Client: The target is the death domain-containing protein from the sponge Amphimedon queenslandica, possibly just one domain of it.
Target sequence: AETSESPPSKRSRTVQPTGLLDTSNLIDVLDVLGKHGYSGVSYYKLGLRLGLHSGTLDVIEKDNKGDTNSCLRKCLTAWLEQRDSVMRRGRPTYDTLIQALRDEGENAVADGIERDINSKE
Starting nanobody, with both chains numbered straight through from the first residue shown: QVQLVESGGGLVQAGGSLRLSCAASGNILDKTLRGWYRQTPGSQRELVATIVANRYGPAGNTNYVDSVKGRFTISGDNAKNTVYLQMSSLKPEDTAVYYCNLFQVDEETGPIYDYWGQGTQVTVSS

Here is the predicted structure of the unmutated complex.
Amino acid sequence: AETSESPPSKRSRTVQPTGLLDTSNLIDVLDVLGKHGYSGVSYYKLGLRLGLHSGTLDVIEKDNKGDTNSCLRKCLTAWLEQRDSVMRRGRPTYDTLIQALRDEGENAVADGIERDINSKE
Amino acid sequence: QVQLVESGGGLVQAGGSLRLSCAASGNILDKTLRGWYRQTPGSQRELVATIVANRYGPAGNTNYVDSVKGRFTISGDNAKNTVYLQMSSLKPEDTAVYYCNLFQVDEETGPIYDYWGQGTQVTVSS
């Protein structure tokens, strides 16, 4: 709902970023993962947990020839586009990402992201 | 439903080599993601390497954490449902418990199956 003029502004420090994400959020998602030390090496497993199918992930690998950063970027793009079974696993939100990271044992990364999105500055 | 047995760990001098094996048995899907992770006391488990295992065809993508590139090689043998980690030029920093992992998803119905071995110790003396 449109509510206010007060904007989605830089108040992201106080905004609830737990709403639905789309491809316009890709850079922010990559930044927060990188800031907290997420290894893109595990992108394939993360993609499967987020609901992407192995066929999609195999194409991403083939097209990017093992460039891990590109593979992670393309994997997250497909997730934000809600491809494959993404909606069965949960809408693309930071909460969904955080839970997938915890399920992989990336608790430090998940905790860091959670702190950043809950920051009130 | 799936069991994983690691072997090949042990004590080795810096600069030496070891080969870890992870044999899988049970209800293994046609495509799985296999991997090796390692953990030292007080730290969370770290990915070392992964490989896409295909029952019908050659193994797919391999990935490595930067600290082991050029020194470790992950490979698979479909006939034995086994993956290997060849570790060369070992350093004391590689000392850890190494765990193998088999991850599979039933893409039609959704269940995720994430299986882990019990771990094998690798100790690299300086």
The structures and the shifts in binding we discuss are a computational model's predictions, not observations. The starting nanobody is the current lead. The first candidate is L33N, in CDR1, where L33 lies against the target's Y44 and K45. Would you expect L33N to loosen this binder's hold on the target?

Consultant: Yes, the model predicts a much looser hold, so the starting design remains the current lead. With N33 there is no reliable placement of the binder, so no new contacts can be read. A likely reason is that asparagine is polar and gives up the greasy surface leucine offered to Y44.

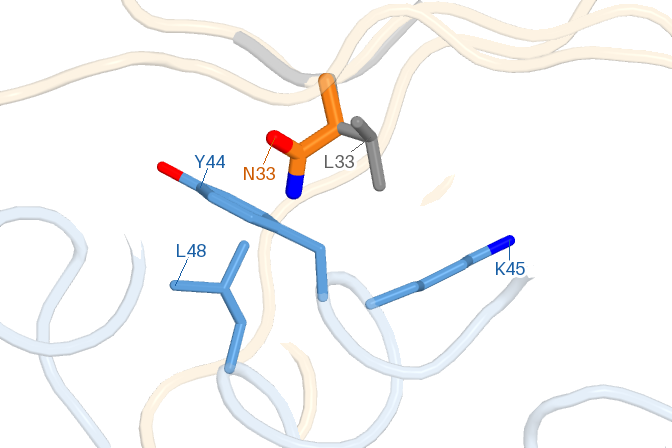
L33N laid onto the earlier design's pose, with the old side chain in gray, the new one in orange and the target's Y44, K45 and L48 in blue. Each close-up shows one of several predicted models, with close polar atoms joined by dashes; the text goes by what most predictions agree on, which may be fewer bonds.

Client: Next is D114A, in CDR3. D114 forms a salt bridge with the target's K45 and R49. Were the binder to carry D114A, how would it fare against the target relative to the current lead?

Consultant: Likely worse, by the model's prediction, and the lead is unchanged. The binder settles in a different pose, and A114 has no lasting contact with the target. Alanine carries no charge, so it cannot answer the two positive residues; that probably contributes to the loss.

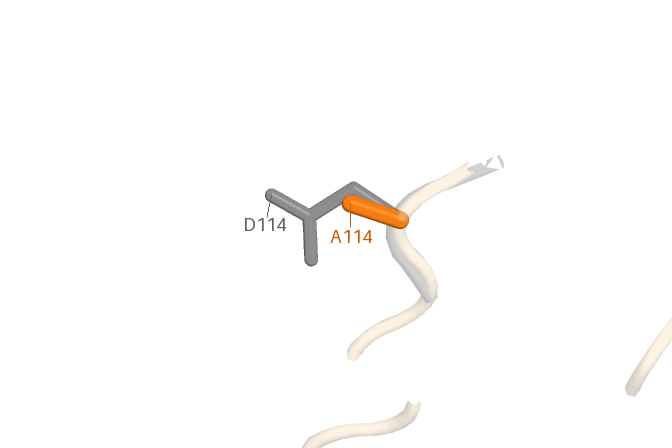
D114A, with the old binder laid onto the new pose; no target residue is close enough to be drawn.

Client: Now a double replacement, V52I with F103E. V52, in CDR2, touches the target's Y44. F103, in CDR3, sits against K45, L48 and R49. Is the V52I, F103E variant a stronger binder than the current lead?

Consultant: No, it is predicted to be far weaker, and the lead stays put. The model cannot place either new side chain with confidence. Glutamate might seem to suit K45 and R49, but it is not a nonpolar partner for L48, which may matter more. With two replacements made together, the blame cannot be divided.

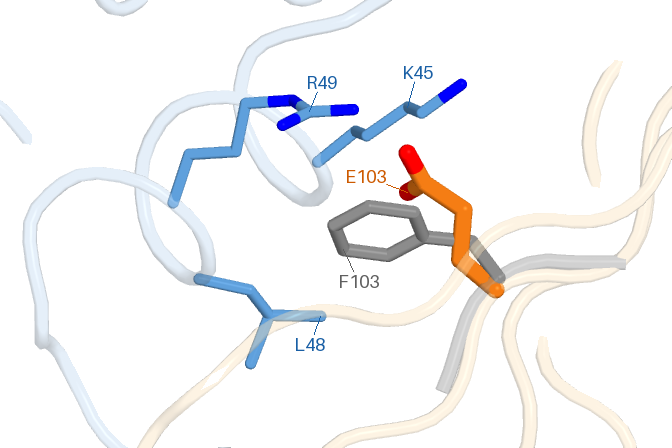
F103E laid onto the earlier design's pose, near the target's K45, L48 and R49.

Client: Take F103 by itself, then, with F103W. The phenylalanine's partners are the same: K45, L48 and R49 of the target. Would you expect F103W to loosen this binder's hold on the target?

Consultant: Yes, and by a lot, according to the prediction. The current lead keeps its phenylalanine. No dependable pose emerges for W103. Tryptophan is aromatic too, but larger, so the space beside L48 may simply be too small for it.

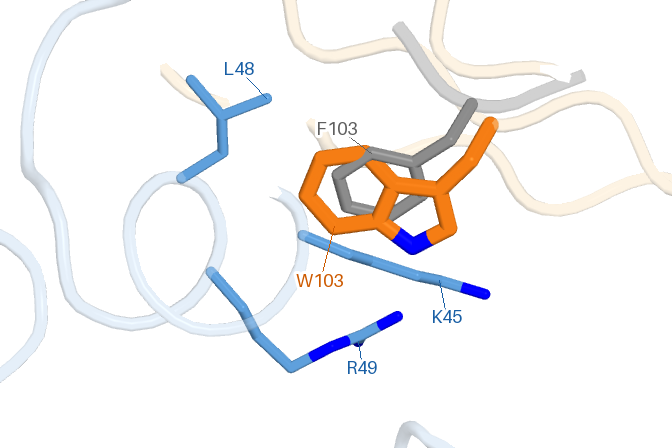
F103W beside the target's K45, L48 and R49.

Client: Further along CDR3 is G110, whose backbone hydrogen-bonds to the target's R89. Were the binder to carry G110S, how would it fare relative to the current lead?

Consultant: Likely on par with it, the model predicts, so the replacement is not carried forward. S110 keeps the backbone hydrogen bond to R89, and the binder's K31 gains one to the target's S54. Serine is small and its side chain makes no contact of its own, which fits a result that hardly moves.

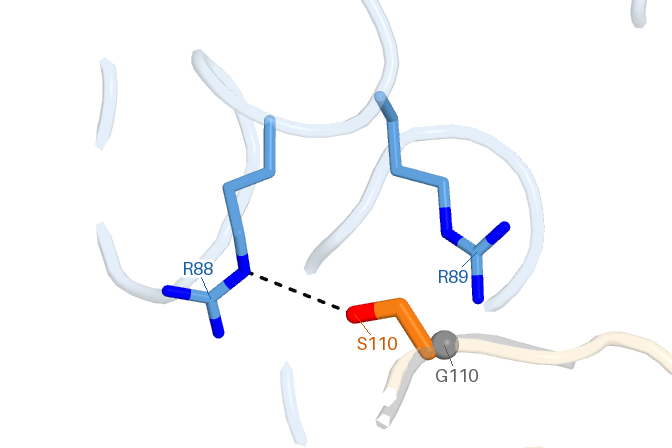
G110S near the target's R88 and R89.

Client: The next candidate is E107L, also in CDR3. E107 touches the target's H53 and hydrogen-bonds to S54, reaching both its side chain and its backbone. Is the E107L variant a stronger binder than the current lead?

Consultant: No, much weaker, as predicted, and the lead keeps E107. The model finds no trustworthy position for L107. Leucine's side chain cannot form hydrogen bonds, so the link to S54 would have to go, which is a plausible cause of the drop.

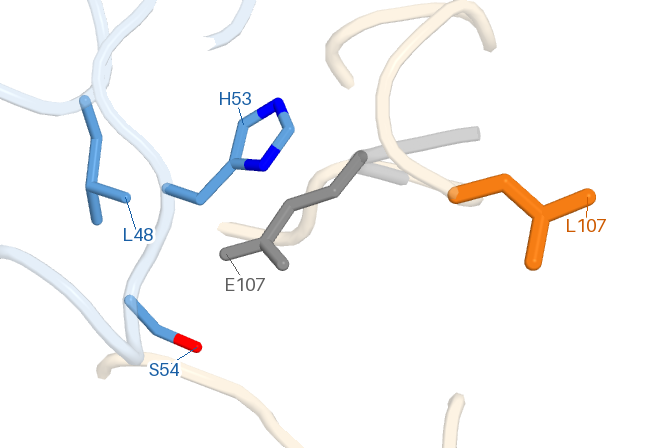
E107L beside the target's L48, H53 and S54.

Client: Another pair: V52P with F103R. V52 touches the target's Y44, and F103 rests on K45, L48 and R49. Would you expect V52P and F103R together to loosen this binder's hold on the target?

Consultant: Yes, the predicted loosening is large, and the current lead stands. Neither P52 nor R103 gets a pose worth interpreting. R103 would bring positive charge close to K45 and R49, which are positive themselves, so repulsion is a reasonable suspicion. V52P may also do harm, and this candidate cannot show how much.

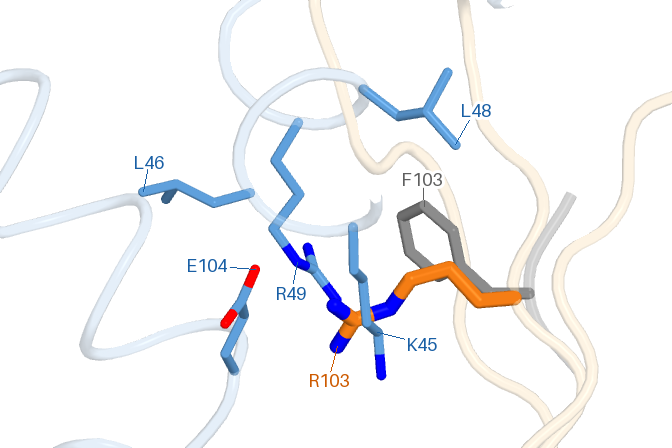
F103R laid onto the earlier design's pose, with the target's K45, L48, R49 and E104 among the residues drawn.

Client: Now V105E with D114H, both in CDR3. V105 makes only slight contact with the target's L48 and R89, while D114 holds its salt bridge to K45 and R49. Were the binder to carry both, how would it fare relative to the current lead?

Consultant: Likely far worse, on the model's prediction, so neither is kept. Nothing certain can be said of where E105 and H114 end up. Histidine lacks aspartate's negative charge, so losing the salt bridge may be part of the story, but the share owed to V105E is unknown.

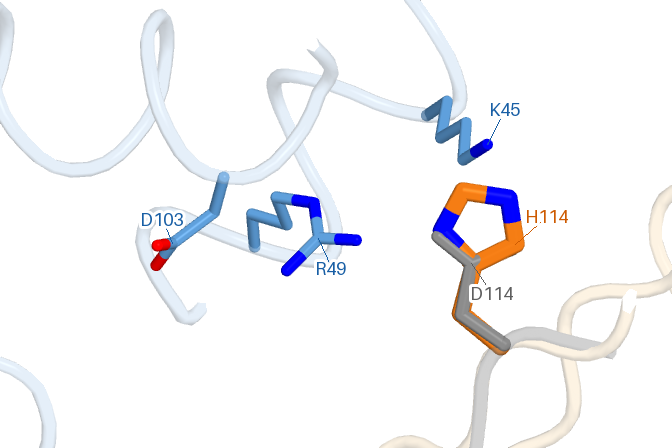
D114H laid onto the earlier design's pose, near the target's K45, R49 and D103.

Client: Back to position 110, with a much larger side chain: G110Y. The glycine offers only its backbone hydrogen bond to R89. Is the G110Y variant a stronger binder than the current lead?

Consultant: No, it is predicted to be weaker, and G110 stays in the lead. Yet the contacts look richer: Y110 touches the target's S85 and R88, hydrogen-bonds to both, and keeps the backbone bond to R89. The contacts do not explain the loss. Tyrosine's bulk may carry a cost that they don't show.

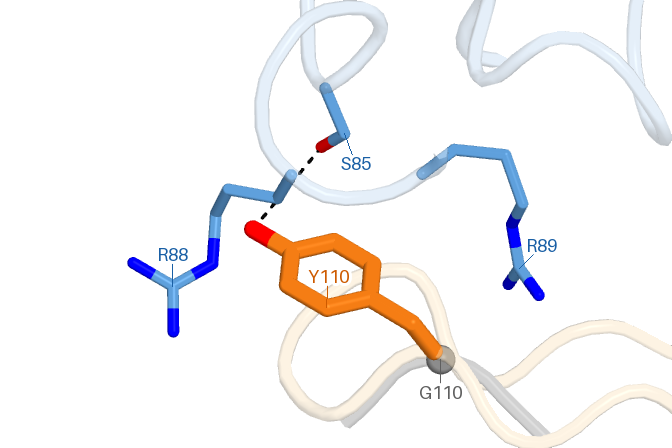
G110Y with the target's S85, R88 and R89.

Client: P111G and I112V come as a pair, next door in CDR3. P111 only grazes the target's R89, and I112 lies against the same residue. Would you expect the two together to loosen this binder's hold on the target?

Consultant: Yes, the model expects a far looser hold, and the current lead is retained. It commits to no pose for G111 or V112. Valine is smaller than isoleucine and glycine is more flexible than proline; either change could hurt, and this candidate cannot separate them.

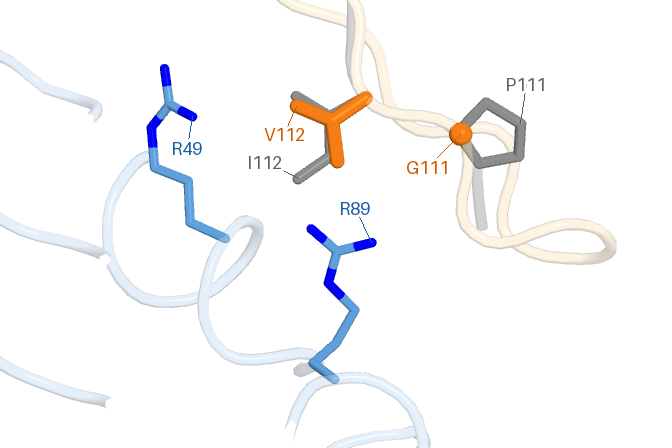
P111G and I112V near the target's R49 and R89.

Client: Here F103W returns, this time with V52G. V52 touches the target's Y44, and F103 touches K45, L48 and R49. Were the binder to carry V52G and F103W, how would it fare relative to the current lead?

Consultant: Likely far worse, the prediction says, and the lead does not change. Neither residue can be placed with confidence. F103W alone was already predicted to cost a great deal, so tryptophan's size remains a sufficient suspect, and V52G's own effect stays hidden.

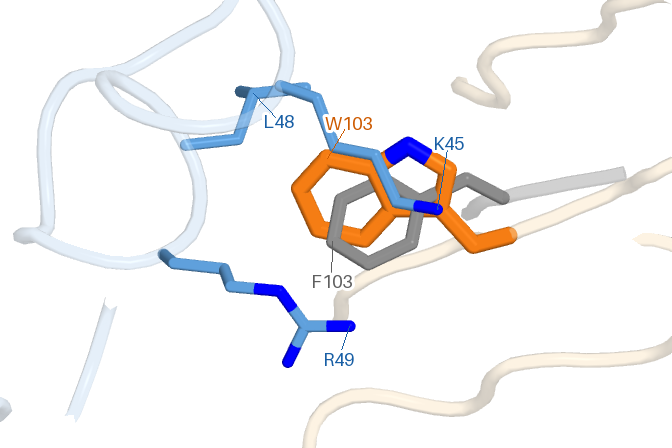
F103W, from the candidate that also carries V52G, beside the target's K45, L48 and R49.

Client: The next pair shrinks two CDR3 residues: F103G and V105A. F103 sits on K45, L48 and R49 of the target, and V105 lightly meets L48 and R89. Is the F103G, V105A variant a stronger binder than the current lead?

Consultant: No, far weaker by prediction, so both original residues stay. The model gives no firm account of G103 or A105. Both replacements remove nonpolar bulk near L48, which probably leaves that side of the target poorly covered, though the two effects cannot be split.

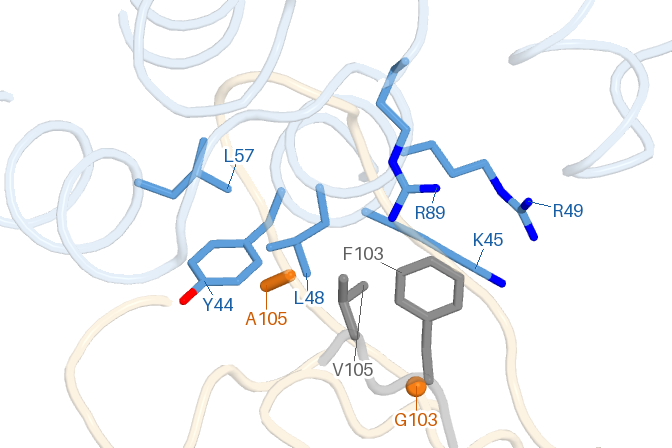
F103G and V105A laid onto the earlier design's pose, with the target's K45, L48, R49 and R89 among the residues drawn.

Client: F103W appears once more, now with K31H in CDR1. K31 touches the target's S54 and forms a salt bridge with D58; F103 has its usual partners, K45, L48 and R49. Would you expect this pair to loosen the binder's hold on the target?

Consultant: Yes, it is predicted to loosen it greatly, and the current lead is kept. No usable pose comes out for H31 or W103. Histidine is less reliably positive than lysine, so the pairing with D58 could suffer, but F103W by itself would account for a large loss.

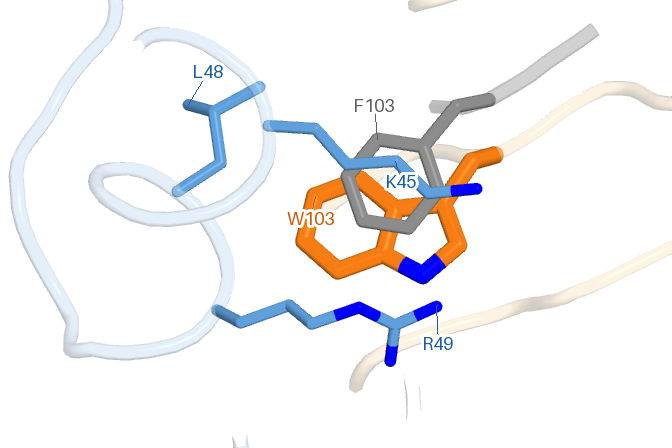
F103W, from the candidate that also carries K31H, beside the target's K45, L48 and R49.

Client: What about a nonpolar residue without the ring? F103I is a single replacement, again opposite the target's K45, L48 and R49. Were the binder to carry it, how would it fare relative to the current lead?

Consultant: Likely far worse, the model predicts, and F103 remains in the lead. I103 has no settled position. Isoleucine is greasy but neither aromatic nor as large as phenylalanine, so being nonpolar does not seem to be enough here.

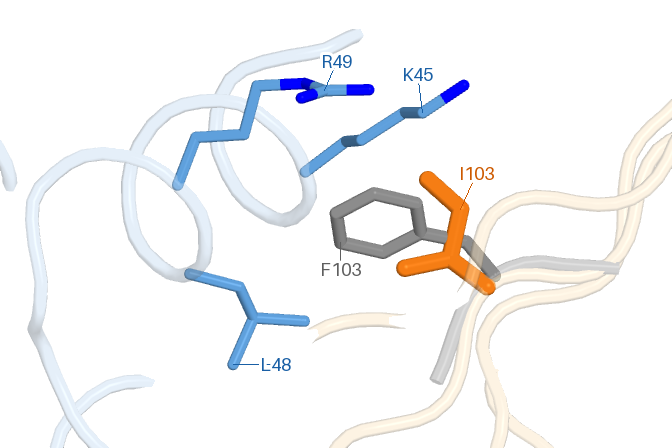
F103I laid onto the earlier design's pose, near the target's K45, L48 and R49.

Client: Next, F103L with D114Y. F103 covers K45, L48 and R49, and D114 bridges to K45 and R49. Is the F103L, D114Y variant a stronger binder than the current lead?

Consultant: No, weaker, according to the prediction, and the lead holds. The binder moves to another part of the target, where L103 touches L26, I27 and R73, and Y114 touches and hydrogen-bonds to K74. Tyrosine lacks aspartate's charge, so the salt bridge is gone, which may help explain the move; F103L may contribute as well.

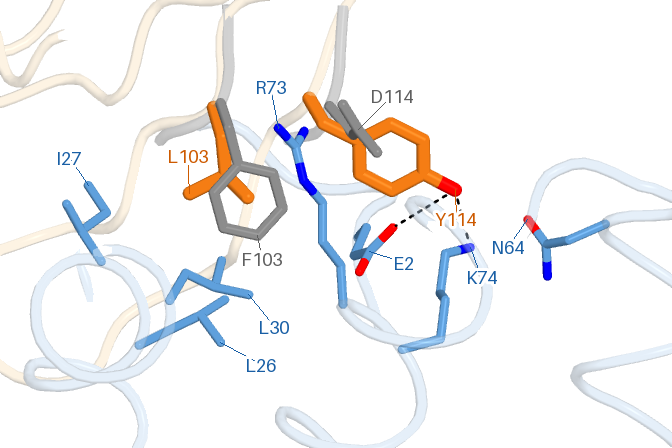
F103L and D114Y, with the old binder laid onto the new pose and the target's L26, I27, R73 and K74 among the residues drawn.

Client: Position 110 again, with G110L. In the current lead, G110 gives only a backbone hydrogen bond to the target's R89. Would you expect G110L to loosen this binder's hold on the target?

Consultant: No, it is predicted to tighten it, and G110L becomes the current lead. L110 touches the target's R88 and R89 and keeps the backbone bond to R89, while the binder's Y37 gains a hydrogen bond to K45. Leucine probably helps by adding nonpolar surface at a modest size, where the bulkier tyrosine was predicted to lose.

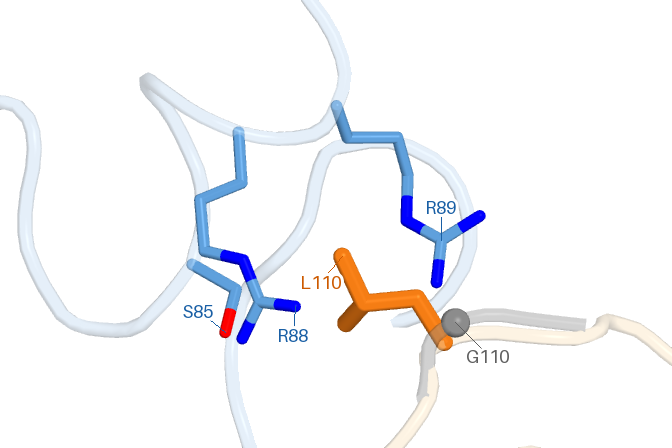
G110L with the target's S85, R88 and R89.

Client: On top of G110L comes a pair, A53V with I112L. A53, in CDR2, has no lasting contact with the target, and I112 lies against R89. Were the binder to carry both, how would it fare relative to the current lead?

Consultant: Likely better, by the model's prediction, so both are carried forward in a new current lead. V53 still has no lasting contact, and L112 still lies against R89. The binder's Q44 gains a hydrogen bond to the backbone of the target's G105, while Y37 loses its bond to K45. These contacts don't clearly explain the gain, and it can't be credited to either replacement alone.

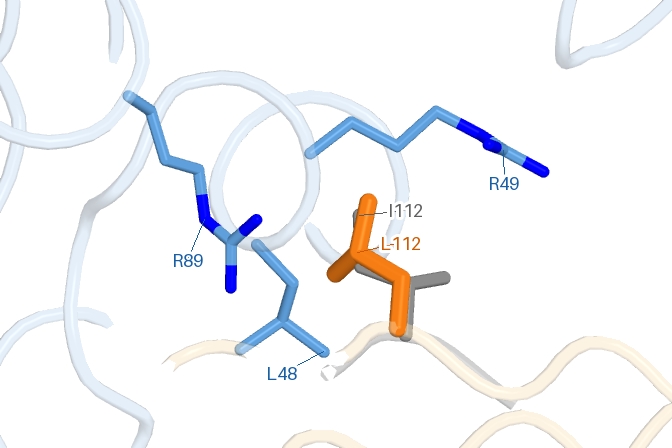
I112L near the target's L48, R49 and R89.

Client: Then L112A, made on this new lead, where L112 lies against the target's R89. Is the L112A variant a stronger binder than the current lead?

Consultant: No, it is predicted to be far weaker, so L112 stays. The model no longer offers a confident pose. Alanine is much smaller than leucine, and the lost nonpolar bulk is the likely reason.

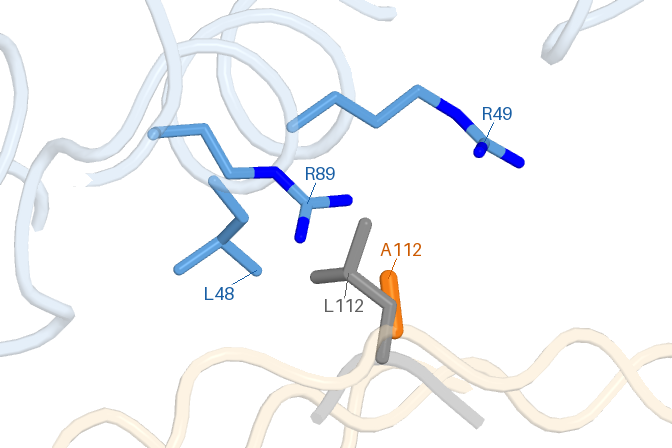
L112A near the target's L48, R49 and R89.

Client: Which design ends up best, and what does this target want from a binder?

Consultant: The best is the lead carrying G110L, A53V and I112L, predicted to bind far better than the starting nanobody.
Final sequence: QVQLVESGGGLVQAGGSLRLSCAASGNILDKTLRGWYRQTPGSQRELVATIVVNRYGPAGNTNYVDSVKGRFTISGDNAKNTVYLQMSSLKPEDTAVYYCNLFQVDEETLPLYDYWGQGTQVTVSS

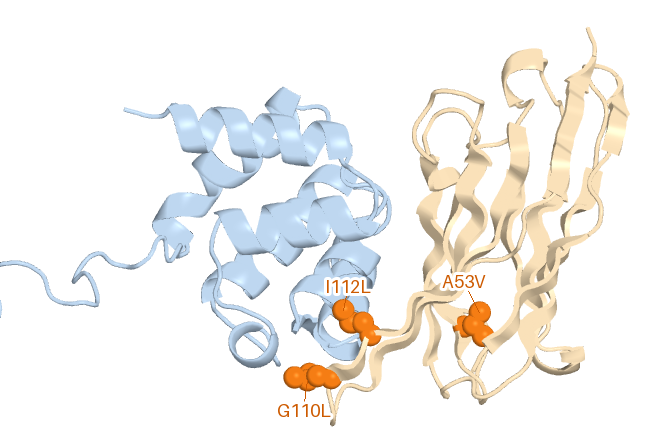
The whole final complex, with the target in pale blue, the binder in pale orange and the side chains that differ from the start as orange spheres.

Consultant: The predictions favor keeping F103 above all. It faces the target's K45, L48 and R49, and every candidate that changed it lost. Tryptophan and isoleucine each failed alone, so both the ring and its size seem to matter.

Around it, the charges should match. An acid at 114 suits K45 and R49: alanine lost alone, and histidine and tyrosine lost in pairs. E107 is worth keeping for its hydrogen bonds to S54. K31 pairs with D58 and looks worth keeping, but it was changed only alongside F103W.

Nonpolar side chains belong at 33, against Y44 and K45, and at 112, against R89. Position 112 needs bulk: leucine works in the best design, and alanine does not. Position 110 takes serine without much change, gains with leucine and loses with tyrosine, so moderate nonpolar size is favored there, and extra contacts alone are no guarantee.

Some questions stay open. V52, V105 and P111 were changed only in pairs, and A53V cannot be separated from I112L. What to avoid is clearer: resizing F103, removing the acid at 114, putting leucine at 107 or asparagine at 33, and trimming 112.